# Edits to a nanobody directed at CmtR

The target was CmtR, a bacterial helix-turn-helix transcriptional regulator. The site comprised a pair of strands with neighbouring helices and loops, mixing nonpolar, acidic and basic side chains.

Target sequence: MANQSIPLDRIFQALSDPTRRAVVERLTLGPASVSELARPFSMALPSFSQHLSVLEESGLVVSRKTGRVRTYALETETLAGAQDWLQLQRDKWTRRLDQLDNYLWQMKET

Starting nanobody sequence: EVQLVESGGGVVQPGGSLRLSCVASRISDDIDAMAWYRQTPGNQRDWLATIRSNGREVYADSVKGRFTVSRDNAKNTVYLQMNSLRPEDTALYYCRDKFEGYWGQGTLVTVSS

In silico complex, binder last:
Amino acid sequence: MANQSIPLDRIFQALSDPTRRAVVERLTLGPASVSELARPFSMALPSFSQHLSVLEESGLVVSRKTGRVRTYALETETLAGAQDWLQLQRDKWTRRLDQLDNYLWQMKET
Amino acid sequence: EVQLVESGGGVVQPGGSLRLSCVASRISDDIDAMAWYRQTPGNQRDWLATIRSNGREVYADSVKGRFTVSRDNAKNTVYLQMNSLRPEDTALYYCRDKFEGYWGQGTLVTVSS
Repeated sequence: MANQSIPLDRIFQALSDPTRRAVVERLTLGPASVSELARPFSMALPSFSQHLSVLEESGLVVSRKTGRVRTYALETETLAGAQDWLQLQRDKWTRRLDQLDNYLWQMKET
Repeated sequence: EVQLVESGGGVVQPGGSLRLSCVASRISDDIDAMAWYRQTPGNQRDWLATIRSNGREVYADSVKGRFTVSRDNAKNTVYLQMNSLRPEDTALYYCRDKFEGYWGQGTLVTVSS
């Protein structure tokens, strides 16, 4: 994903909230309507819709209206971008730990 | 089922412009997000731009300032205006419905120098 502009701050902000994480988890099972997504929560629909707006702003979800029903689905490329960034940081950290281990091993020779 | 048909590709000189179209033959009342990609030989498809039904546009850094995405919701059509074209922009250009992940067959753009 080296040539993509990833809005990481918006992605991580969107995922910082437990309600929004639960919505994302539900959407891994497939698309769902607003009413279906809201069902496990005891909040009013306007409040829930604000959570969906934050997810849309981050690019994590997309929607489609068919008739009177709006259905949401995950936008998987946005998630992959965040995953790739995290993986890069882990790889950099692993390289630094390996370098430290080599240095400490060399010190034991003394 | 969604069918996506790209058009407007062709051969242009460096510095030239082209406007690509993508028509979605779809039964749904509303499609939220459509995106443009391109593919050069030997490489994976590169995301270029996304436009949502509310008009919000997002661009890859590689094309920001040169390419503009737009849409006509009444016609289920999205456009890619490409300006200041360079030989490196030579590629097969695709549109994609981000909801279902369907791809068009692509339209070839050749920038000859």

Residues are numbered sequentially along each chain, not by an antibody scheme. All structures and effects on binding were computed, so they are presumably reasonable estimates but not measurements. Each variant was compared with its parent, the best design at that point.

1. With V58L in place, the binder was predicted to hold the target more loosely. Val58, in the binder's CDR2 loop, had no stable target contact, and the variant could not be placed reliably, so contacts did not explain the loss.

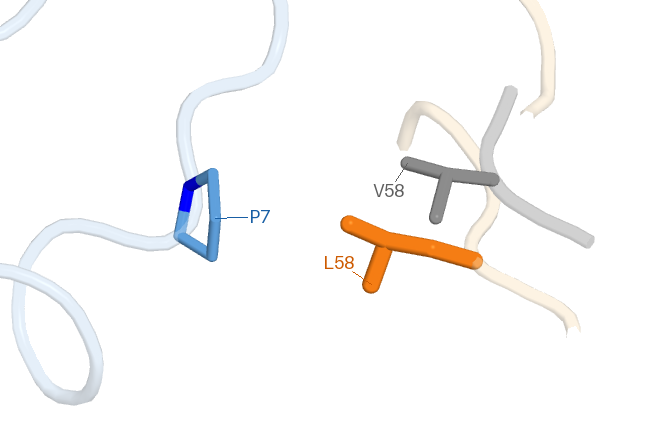
V58L near target Pro7, with the old side chain gray, the new one orange and the target blue. Each close-up shows one of several predicted models, with close polar atoms joined by dashes; the text goes by what most predictions agree on, which may be fewer bonds.

2. D29W/I31F/F99W shifted predicted binding unfavorably. In the parent's CDR1, Asp29 hydrogen-bonded to the backbone of target Lys65 and Gly67, while Ile31 had no regular partner. Phe99 in CDR3 lay across the target strands. The variant's binding mode was uncertain, and no single aromatic replacement could be blamed.

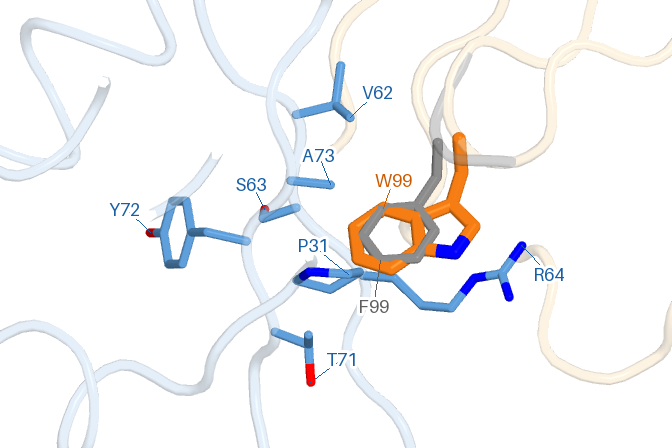
F99W with target Pro31, Val62 to Arg64 and Thr71 to Ala73.

3. The computed effect of N54R/V58L/F99W was favorable, and this variant became the parent. In CDR2, the unengaged Asn54 became an arginine that formed a salt bridge with target Glu56, hydrogen-bonded to target Tyr72 and lay against target Arg70 despite their like charges. Binder Leu58 grazed target Glu57, and Trp99 kept the strand contacts but left target Pro31. The binder shifted, losing its Asp30 salt bridge to target Arg70. The new arginine plausibly helped, but no edit was isolated.

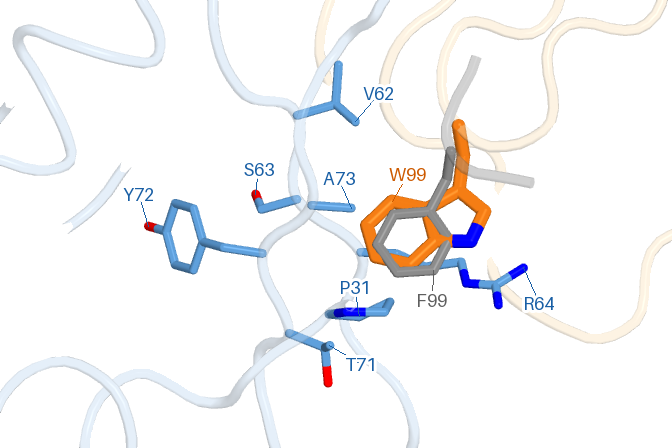
F99W beside target Pro31, Val62, Arg64 and Tyr72.

4. S28H/K98R/E100L was predicted to make a far looser binder. In the parent's CDR3, Lys98 paired with target Glu75 and Glu77, and Glu100 brushed target Arg64; Ser28 in CDR1 had no lasting contact. Disturbed charge pairing may have contributed, but no dependable model of the complex emerged.

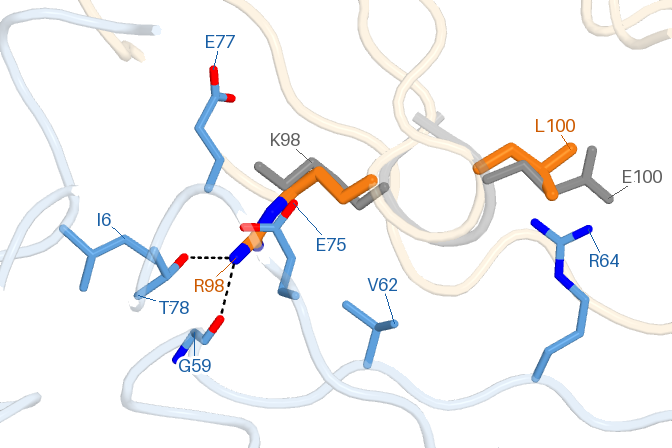
K98R/E100L with target Arg64, Glu75 and Glu77.

5. Introducing R52M increased predicted affinity, and the edit was kept. Arg52 in CDR2 had only skimmed target Glu56 and Glu57, whereas methionine rested against target Glu56 and Val62. A flexible nonpolar chain probably suited this spot better than a poorly paired charge. Binder Ala33 also gained contact with target Val62, and binder Asp29 and Ser53 gained hydrogen bonds to the target backbone.

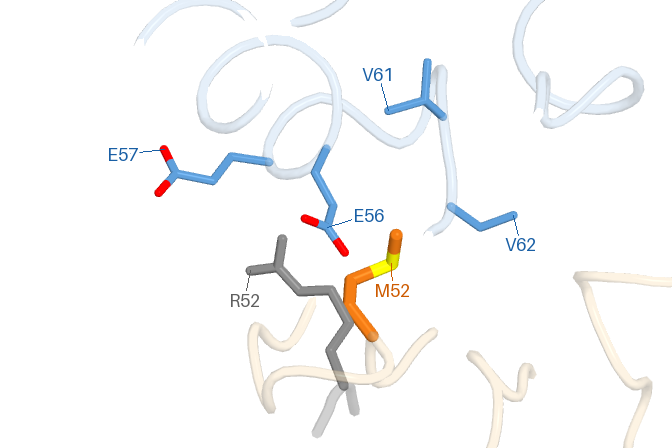
R52M with target Glu56, Glu57, Val61 and Val62.

6. The binder carrying Y59D roughly matched the parent in modelled binding and was not retained. Neither side chain at this CDR2 position engaged the target consistently, which fitted the neutral result despite some contact changes elsewhere.

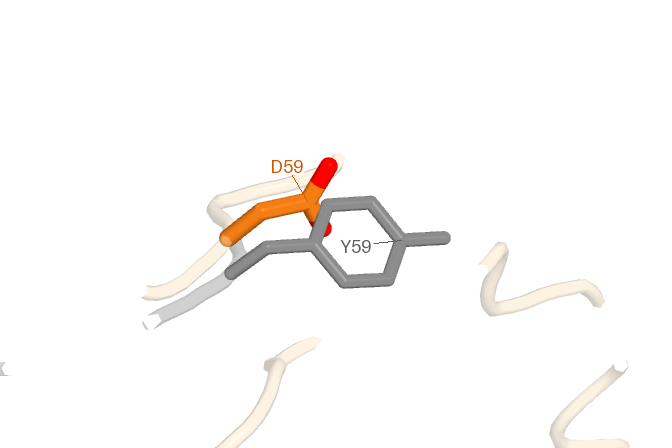
Y59D, with no target residue close enough to draw.

7. Once S28M/S53M/R54D was made, the binder was expected to bind far more loosely. In the parent, Ser28 lay against target Arg64, Ser53 hydrogen-bonded to target Ser63 and Arg70, and Arg54 paired with target Glu56. Methionine lacks serine's hydroxyl, and aspartate could repel that glutamate, but without a reliable placement these explanations remained tentative.

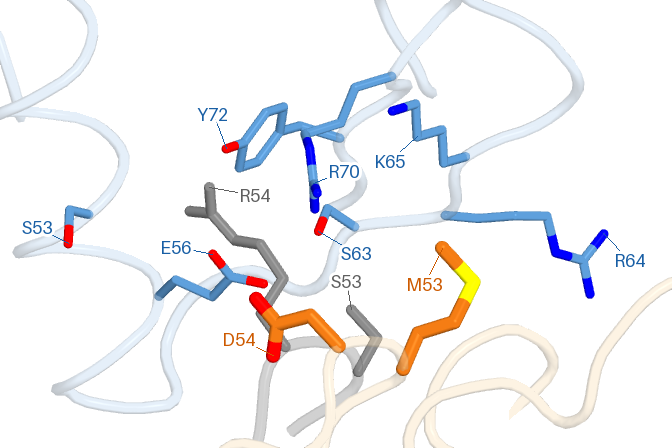
S53M/R54D with target Glu56, Ser63, Arg70 and Tyr72.

8. R54N/L58I/W99I, placed in the parent, moved computed binding unfavorably. Binder Asn54 lost the arginine's salt bridge and hydrogen bond, Ile58 traded several glancing contacts for packing against target Ile6, and Ile99 no longer reached target Pro31 or Thr71 to Ala73. The binder moved, separating its Arg96 from target Glu77. Any of these losses could have mattered.

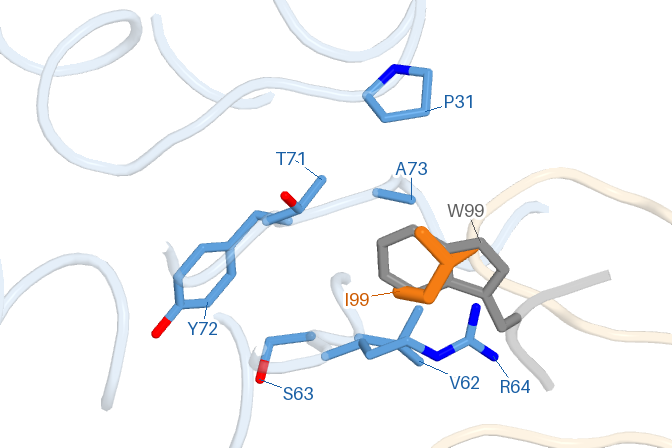
W99I with target Pro31, Val62 to Arg64 and Thr71 to Ala73.

9. The predicted effect of D30E was favorable, and it was carried forward. Both acids at this CDR1 position formed a salt bridge with target Arg70. Binder Arg26 gained packing against target Arg64, while binder Asp29 lost its bond to target Gly67. Glutamate's longer reach may have eased the pairing, though the contacts did not clearly explain the gain.

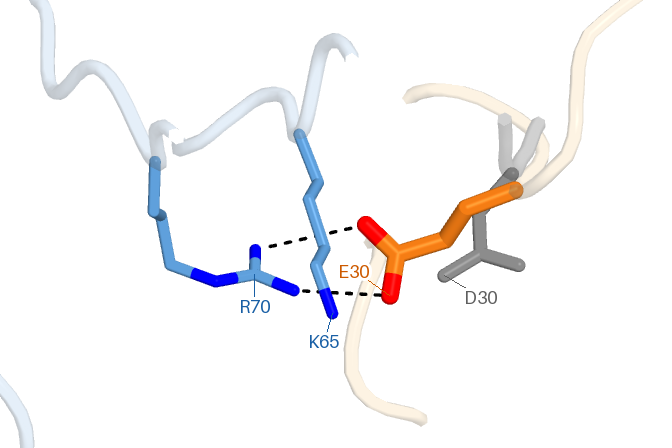
D30E with target Lys65 and Arg70.

10. E30G/S53E/L58F gave a binder modelled as looser than the parent. Binder Gly30 gave up the salt bridge to target Arg70, which binder Glu53 took over at the cost of serine's hydrogen bonds to target Ser63. Phe58 in CDR2 settled against target Ile6, Ser58 and Gly59, but this fuller contact apparently did not compensate.

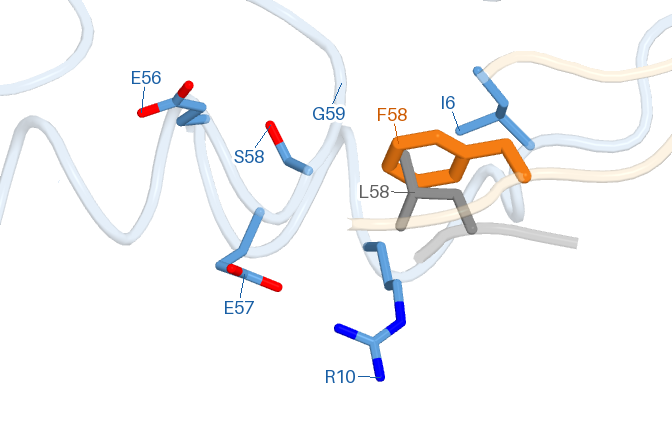
L58F with target Ile6, Arg10, Ser58 and Gly59.

11. Introducing R54G decreased predicted affinity. Removing this CDR2 side chain eliminated the salt bridge to target Glu56, the hydrogen bond to target Tyr72 and the packing against target Arg70. This single edit suggested that those interactions outweighed the repulsion between the arginines, although glycine's flexibility may also have hurt.

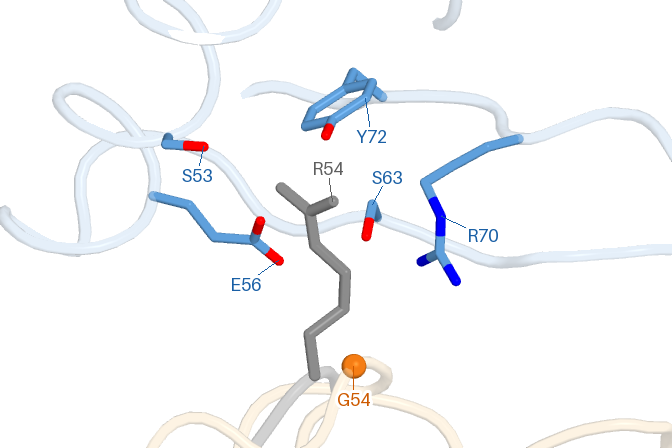
R54G with target Glu56, Arg70 and Tyr72.

12. The binder carrying W99I fell far short of the parent in computed binding. Tryptophan had spanned both target strands, Val62 to Arg64 and Thr71 to Ala73, whereas isoleucine reached only the first, and the binder shifted. A broad, flat ring appeared to anchor CDR3 as a small branched chain could not.

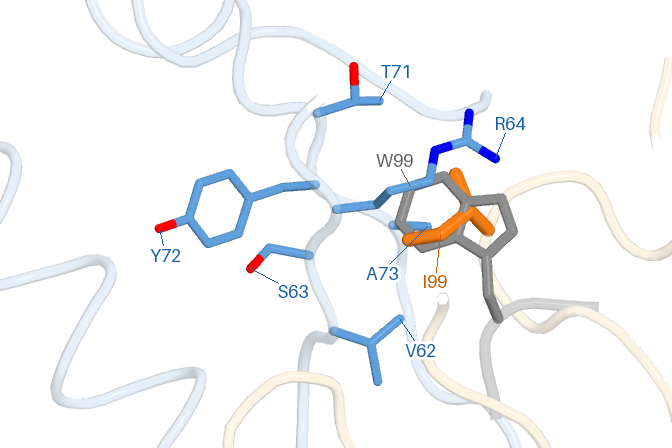
W99I with target Val62 to Arg64 and Thr71 to Ala73.

13. With A33M installed, the binder was predicted to bind much more loosely. Ala33 in CDR1 had sat against target Val62, which binder Met52 and Trp99 also touched. Methionine probably overfilled this space, though the variant's structure was too uncertain to confirm a clash.

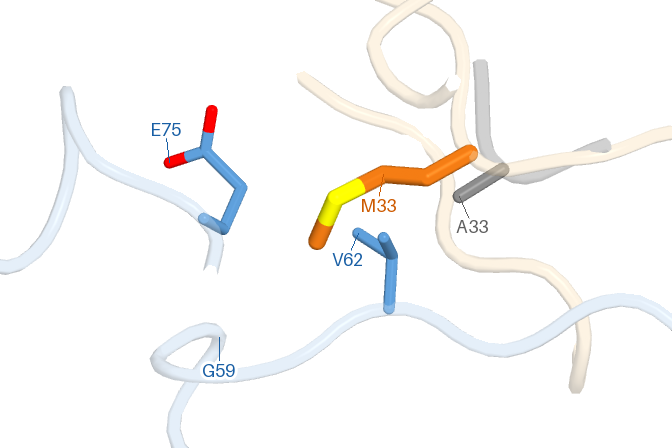
A33M with target Gly59, Val62 and Glu75.

14. E30D/M52F/W99I caused a large unfavorable shift in modelled binding. Binder Asp30 lost the bridge to target Arg70, Phe52 touched target Gly59 and Val62 but left Glu56, and Ile99 again covered only one strand as the binder moved. W99I alone had been similarly damaging, so the effects of the other two edits remained unclear.

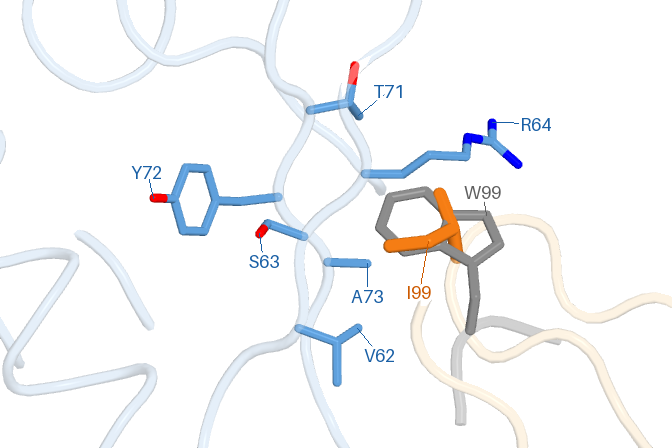
W99I beside target Val62, Arg64 and Tyr72.

15. The computed effect of R56S was favorable, and the variant became the parent. Arg56 in CDR2 had rested on target Glu57 but lay close to the positive charge of target Arg10. Serine only grazed the glutamate, and binder Met52 gained contact with target Gly59. Relief of repulsion was a plausible cause.

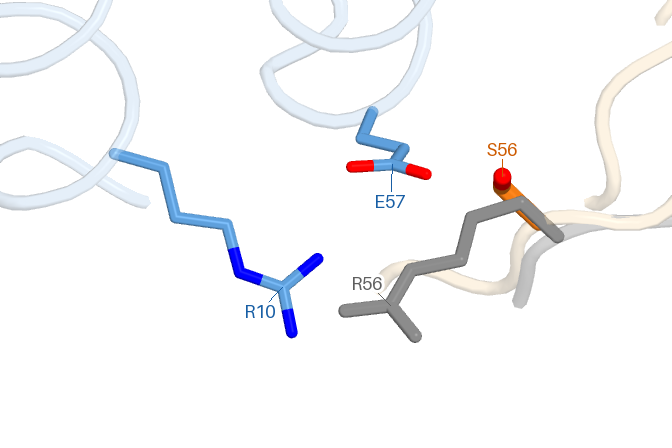
R56S with target Arg10 and Glu57.

16. D29E was predicted to make the binder neither appreciably tighter nor looser, and was not kept. Neither acid at this CDR1 position held a persistent target contact. The loss of a hydrogen bond from binder Ser53 to target Glu56 had no evident cost.

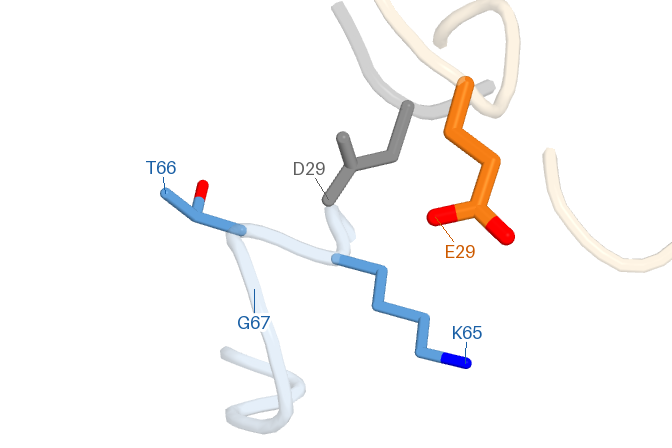
D29E with target Lys65, Thr66 and Gly67.

17. Introducing E30W/R54K/E100S lowered expected affinity. Replacing the binder's two glutamates removed salt bridges to target Arg70 and Arg64. Binder Lys54 still contacted target Arg70 and Tyr72 but lost the arginine's contacts with target Ser53 and Glu56. The missing charge pairs probably contributed, though the edits were not separated.

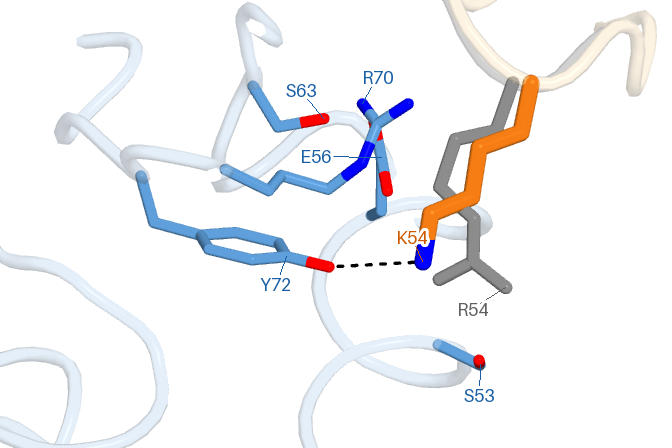
R54K with target Ser53, Glu56, Arg70 and Tyr72.

The best design was variant 15, which carried D30E/R52M/N54R/R56S/V58L/F99W and was predicted to bind far better than the starting nanobody.

Final sequence: EVQLVESGGGVVQPGGSLRLSCVASRISDEIDAMAWYRQTPGNQRDWLATIMSRGSELYADSVKGRFTVSRDNAKNTVYLQMNSLRPEDTALYYCRDKWEGYWGQGTLVTVSS

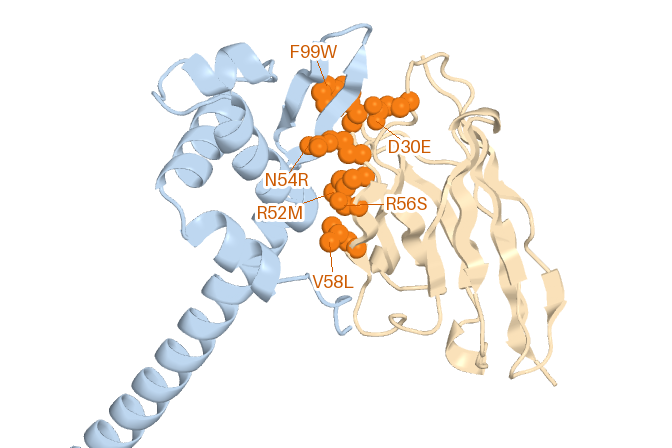
The final complex, with the target pale blue, the binder pale orange and side chains that differ from the start as orange spheres.

Overall, the predictions favored a nonpolar center on the target strands: a broad aromatic at binder position 99, a small alanine at 33 and methionine at 52, all meeting target Val62. Around it they favored complementary polar groups. Binder Arg54 engaged target Glu56 and Tyr72, and binder Ser53 hydrogen-bonded to target Ser63. Binder Glu30 paired with target Arg70, binder Asp32 and Glu100 with target Arg64, and binder Arg96 and Lys98 with the target's acidic Glu75 and Glu77 patch. Of these polar positions, only 30 and 54 were tested singly. The predictions disfavored isoleucine at binder position 99, added bulk at 33, loss of the side chain at 54, and arginine at 52 or 56, where its charge lacked a firm partner or lay near target Arg10.